# A nanobody against the BET-1 bromodomain

The surface this nanobody covers is a largely hydrophobic patch of helices and loops, bordered by polar and charged side chains. It belongs to the bromodomain of the bromodomain-containing protein BET-1 from Caenorhabditis elegans.

Target sequence: RHTNKLDYIMTTVLKEAGKHKHVWPFQKPVDAVALCIPLYHERVARPMDLKTIENRLKSTYYTCAQECIDDIETVFQNCYTFNGKEDDVTIMAQNVHEVIKKSLEQA

Starting nanobody: QLQLVESGGGLVQAGGSMRLSCAASRNDFISSMGWHRQAPGKQRELVAKIFDDIITYADSVKGRFTISRDNTKNTVYLQMNSLKVEDTAVYYCAARLIYYRANYWGQGTQVTVSS

Backbone model:
């Protein structure tokens, strides 16, 4: 299903977030093997990333905008759950998360 | 997997300067790089860290040491000026990978400051 808000998330929110220098850790699924973090999938029950969300938007997977927003929140909450508060990747997540929240307020 | 190779250490007189280099074997997944040092009988301590535009120095080296990073060469540098005998230590390059809970370390390079 397409809505004006889902279209806005795809064409504006995620596009603007994708320009951020700190977005790269969140633009594909966490590869626990390549990163040598074998406990990741035990600690993070529902992995999510911005590429998966983009693909879901393109395939009309979402029935409403809130489902997409929940997936977006999961990307960042997973990072906060797995990592320490002062870890580099946590700082990167906070910066990108803030850009996304501001973009969503303008919808 | 990730390897860090330090160079540039050696013997220098107090008041002198020295530049350390550290090359990383790959660039992907690295969020920050830095230098630590360990003097005889002491614990390893942070000297300098660079994360994007954010640079952190130990108080004992502020104003004398400068860290910089060349992402095109996967290399971090430590320019050490106004060296003191107490700067004598093994200097270790460190890199932090995203999601990895520990630093990767180089083998270390000896810096000896003679009076």

All structures and mutation effects here come from computational prediction and assessment of the interface, not from measurement. Residues are numbered sequentially along each chain, without an antibody numbering scheme.

The nanobody starts with all three binding loops engaged. In CDR1, Phe29 lies against target Ala34 and Leu35, while Ser31 and Ser32 hydrogen-bond to target Asp88. In CDR2, Lys49 forms a salt bridge with that same aspartate, Phe51 rests against it, and Asp52 reaches target Lys21 and His22. CDR3 sets Ile98 and Tyr99 on the hydrophobic patch, while Arg101 pairs with target Asp87 and hydrogen-bonds to the backbone of target Phe82.

Each design makes one mutation in the baseline, meaning the best nanobody so far, and is compared with it.

## CDR1 and CDR2 along the target's loops and helices

Phe29Ile, in CDR1, is predicted to be neutral, so the baseline stays as it is. Phenylalanine contacts target Ala34 and Leu35, whereas isoleucine reaches only Leu35. A smaller hydrophobic side chain apparently does about as well, even without the alanine contact.

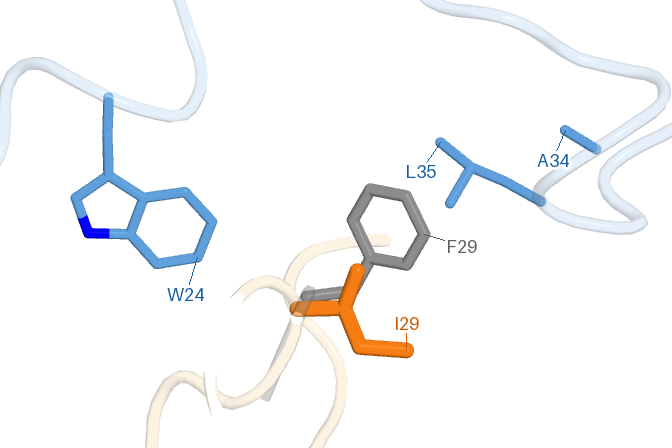
Phe29Ile is shown with the old side chain in gray, the new one in orange, and target Trp24, Ala34 and Leu35 in blue. In every panel, a dashed line is a polar contact in that particular model; a bond that most other predictions lack is treated as absent in the text.

Asp52Ser, in CDR2, leaves predicted affinity about the same and is not carried forward. Serine gives up the salt bridge to target Lys21 but still hydrogen-bonds to target His22 and now lies against it. The binder's neighboring Asp53 also comes into contact with Lys21, which may offset the loss.

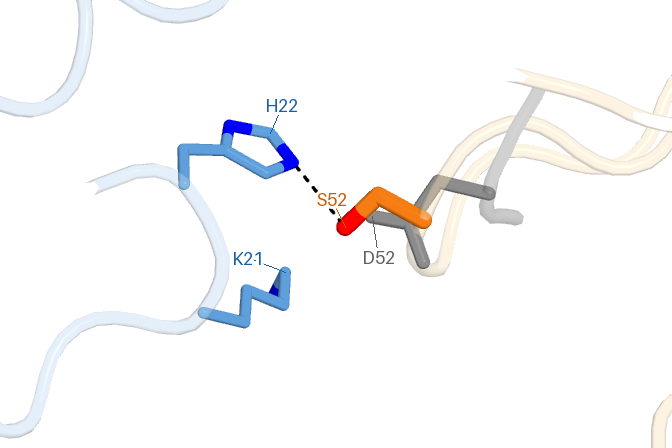
Asp52Ser is shown beside target Lys21 and His22.

With Ile30Phe, in CDR1, the nanobody is a poorer predicted binder. Isoleucine only grazes target Trp24, and the phenylalanine design cannot be placed reliably on the target, so its contacts offer no explanation. The larger ring might disturb the shape of the loop. Ile30 stays.

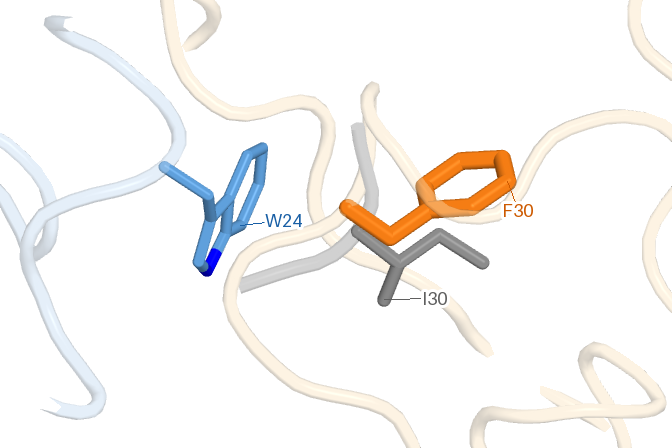
Ile30Phe is shown next to target Trp24.

## CDR3 on the hydrophobic patch

Ile98Met is expected to hurt binding. The baseline's isoleucine nestles against target Trp24, Pro25 and Val89, while the methionine design yields no dependable model of the complex. Methionine is hydrophobic too, but its longer, more flexible chain may fit this surface less well than a compact, branched one.

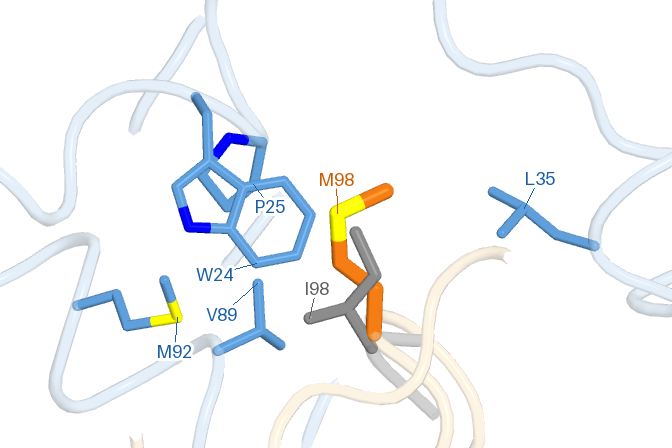
Ile98Met is shown among target Trp24, Pro25, Leu35, Val89 and Met92.

Predicted affinity is lower with Tyr99Thr. Tyrosine spans target Val30, Leu35, Ile37, Phe82, Asn83 and Val89, touching parts of the domain that lie far apart in sequence. Threonine's placement is uncertain, but such a short side chain probably cannot cover the same ground. The starting nanobody remains the baseline.

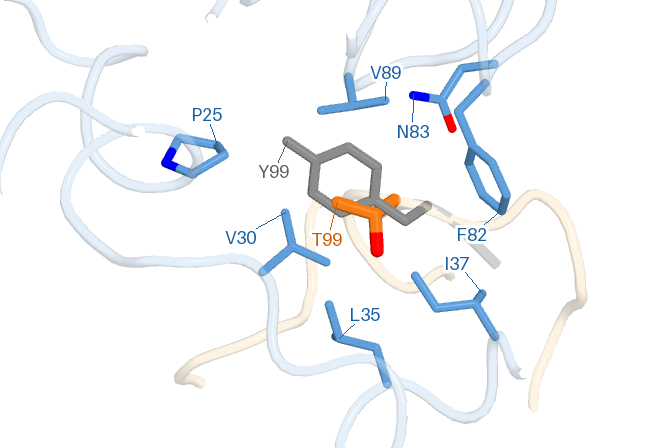
Tyr99Thr is shown with target residues including Val30, Leu35, Ile37, Phe82 and Asn83.

## Side chains facing target Leu35, Asp88 and Trp24

Phe29Tyr, in CDR1, gives a better predicted binder and becomes the baseline. Tyrosine meets target Ala34 and Leu35 just as phenylalanine does, so the contacts do not explain the gain. One possibility is that the ring preserves the packing while its hydroxyl suits a partly exposed position.

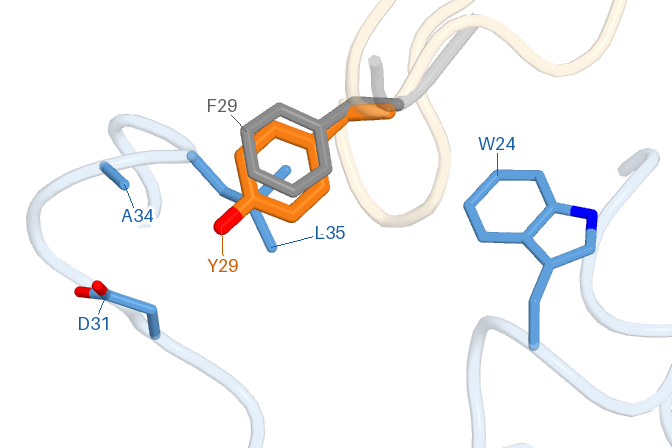
Phe29Tyr is shown near target Trp24, Asp31, Ala34 and Leu35.

Against this baseline, Phe51Leu in CDR2 makes little difference to predicted affinity and is not kept. Phenylalanine covers target Asp88, Ile91 and Met92, of which leucine retains only Asp88. Elsewhere, binder Ser32 gains a backbone hydrogen bond to target Asp88, and binder Asp52 loses its salt bridge to target Lys21. These shifts may roughly cancel, or the ring's extra reach may simply add little.

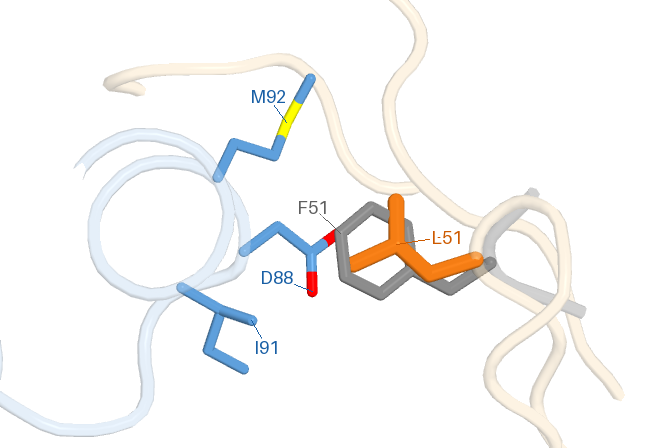
Phe51Leu is shown beside target Asp88, Ile91 and Met92.

Ile98Tyr, in CDR3, is predicted to be strongly deleterious and is set aside. Isoleucine has a defined seat on target Trp24, Pro25 and Val89, but no trustworthy arrangement emerges for tyrosine. A bulky, rigid ring with a polar tip is plausibly more than this site can accommodate.

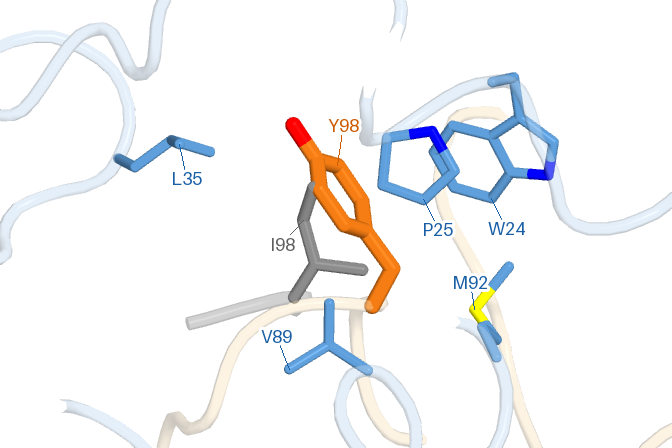
Ile98Tyr is shown among target Trp24, Pro25, Leu35, Val89 and Met92.

## CDR3 beside target Phe82 and Asp87

Arg101His makes a far better predicted binder and joins Tyr29 in the baseline. In the preceding baseline, arginine's only contact is a salt bridge to target Asp87. Histidine instead rests against target Phe82 and hydrogen-bonds both to that residue's backbone and to target Asn83. Meanwhile, binder Arg96 takes over the salt bridge to Asp87.

The likely advantage is that a compact, polar ring supplies packing and hydrogen bonds together, while the target's aspartate still has a partner. The effect of a mutation can thus include what nearby residues do in response.

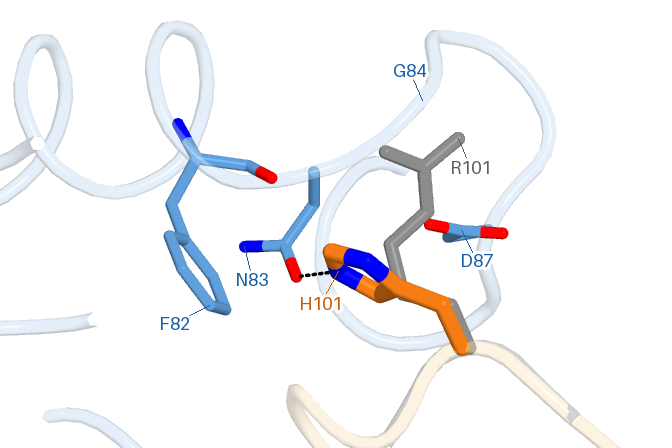
Arg101His is shown with target Phe82, Asn83, Gly84 and Asp87.

## CDR3 near target Leu35 and Trp24

Tyr100Met is expected to hurt binding badly, so Tyr100 stays. Both side chains merely brush target Leu35, Cys36 and Ile37, which leaves the loss unexplained by contacts. The tyrosine may help hold CDR3 in shape, and its light touch on the target is no guarantee that it can be replaced.

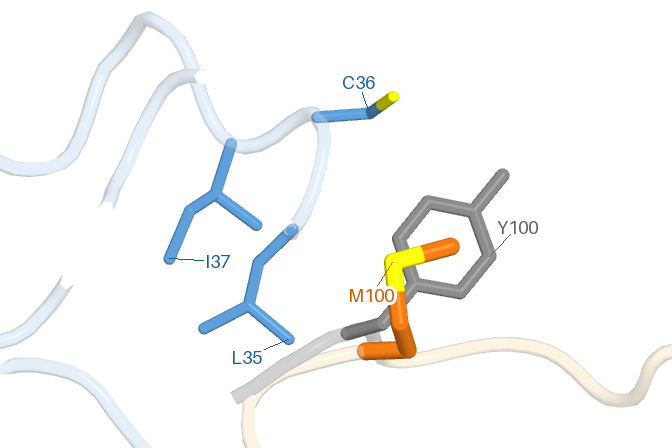
Tyr100Met is shown beside target Leu35, Cys36 and Ile37.

Predicted affinity is higher with Leu97Ile, which is carried forward along with Tyr29 and His101. Leucine has no consistent contact with the target, and isoleucine only skims target Leu35. That seems too little to account for the gain. Isoleucine branches closer to the backbone, so it may favor a loop conformation that presents its neighbors well.

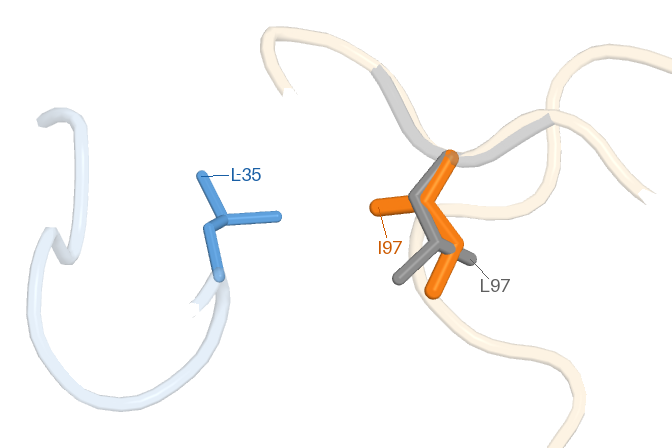
Leu97Ile is shown next to target Leu35.

One position along, Ile98Leu produces a far poorer predicted binder and is not adopted. Leucine touches the same target residues as isoleucine, namely Trp24, Pro25 and Val89, so the contacts alone give no reason. Because the two side chains are isomers, shape is a likelier cause than size. Methionine, tyrosine and leucine all lack isoleucine's branch at the beta carbon, which may matter for close fit or for loop geometry.

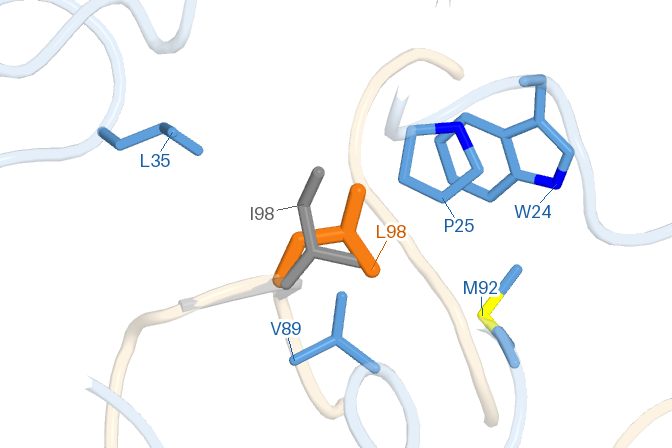
Ile98Leu is shown among target Trp24, Pro25, Leu35, Val89 and Met92.

## The surface around target Phe82 and Asn83

His101Arg, which restores the starting residue, is predicted to be deleterious. Histidine's packing and hydrogen bonds at target Phe82 and Asn83 disappear, and the arginine now sits close to target Arg43. Repulsion between these positive charges may add to the cost. Arg101 pairs with target Asp87 in earlier baselines, so its modelled position seems to depend on the surrounding sequence.

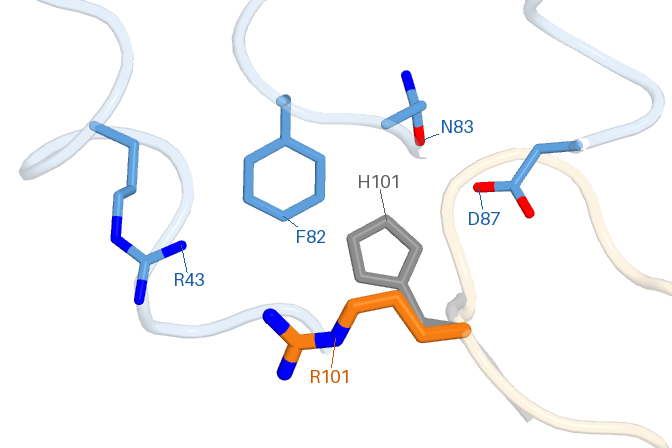
His101Arg is shown with target Arg43, Phe82, Asn83 and Asp87.

With His101Leu, predicted affinity is much lower, and the baseline keeps its histidine. Leucine's side chain cannot make the hydrogen bonds to target Phe82 and Asn83, and it finds no stable contact of its own. Binder Asp52 regains a salt bridge to target Lys21, but this does not rescue the design. Hydrophobic bulk alone appears insufficient at position 101.

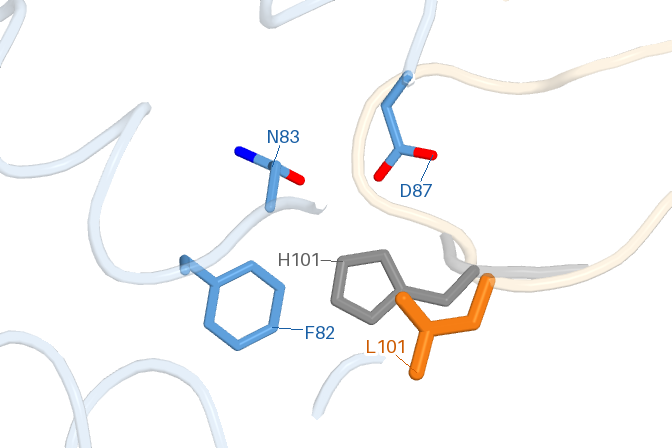
His101Leu is shown beside target Phe82, Asn83 and Asp87.

Tyr99Phe is predicted to be neutral, leaving the baseline unchanged. Without the hydroxyl, the ring still contacts target Val30, Leu35, Phe82 and Val89, losing Ile37 and Asn83 but picking up Pro25. This suggests that the aromatic ring does most of the work.

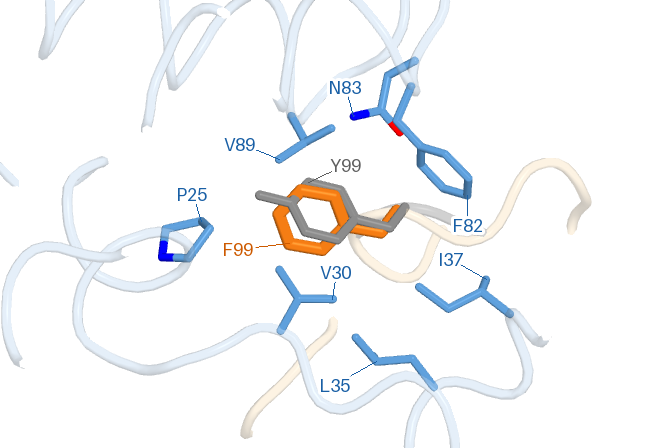
Tyr99Phe is shown with target residues including Pro25, Val30, Leu35, Phe82 and Val89.

The Tyr99Ile design is a much poorer predicted binder and is not kept. Tyrosine's broad contact, from target Val30 and Leu35 across to Phe82 and Val89, gives way to a complex too uncertain to interpret. Taken with the threonine and phenylalanine designs, this points to a need for a large, flat ring that a shorter, branched side chain cannot meet, even a hydrophobic one.

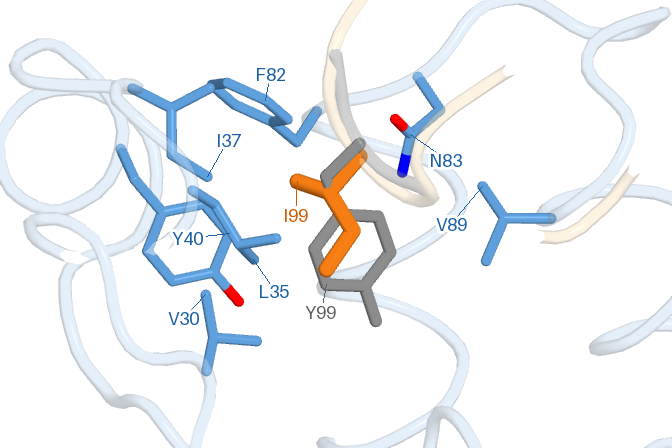
Tyr99Ile is shown with target residues including Val30, Leu35, Tyr40, Phe82 and Val89.

## The whole interface

The best design overall carries Phe29Tyr, Leu97Ile and Arg101His. It is a far better predicted binder than the starting nanobody, and its interface is modelled with confidence.

Final nanobody: QLQLVESGGGLVQAGGSMRLSCAASRNDYISSMGWHRQAPGKQRELVAKIFDDIITYADSVKGRFTISRDNTKNTVYLQMNSLKVEDTAVYYCAARIIYYHANYWGQGTQVTVSS

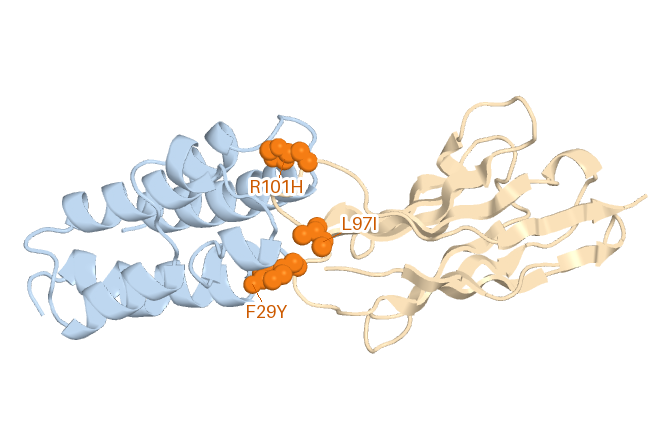
The final complex is shown with the target in pale blue, the binder in pale orange, and the side chains changed by Phe29Tyr, Leu97Ile and Arg101His as orange spheres.

## What this target wants from a binder

The predictions favor an interface carried mainly by CDR3. They prefer isoleucine at binder position 98, against target Trp24, Pro25 and Val89, and an aromatic ring, tyrosine or phenylalanine, at 99 among target Val30, Leu35, Phe82 and Val89. At 101 they favor histidine, which combines packing with hydrogen bonds at target Phe82 and Asn83 while binder Arg96 pairs with target Asp87. Binder Ile97 and Tyr100 are also preferred despite their slight contact, perhaps because they support the loop.

Around this center, tyrosine is the best residue tried at binder position 29, while leucine at 51 and serine at 52 are each tolerated without predicted gain. Binder Ser31, Ser32 and Lys49 provide polar partners for target Asp88 in both the starting and final models, though no mutation tests their importance.

The predictions argue against phenylalanine at binder position 30, methionine, leucine or tyrosine at 98, short branched residues at 99, methionine at 100, and arginine or leucine at 101. On this surface, they favor side chains of a particular shape over those that are merely hydrophobic.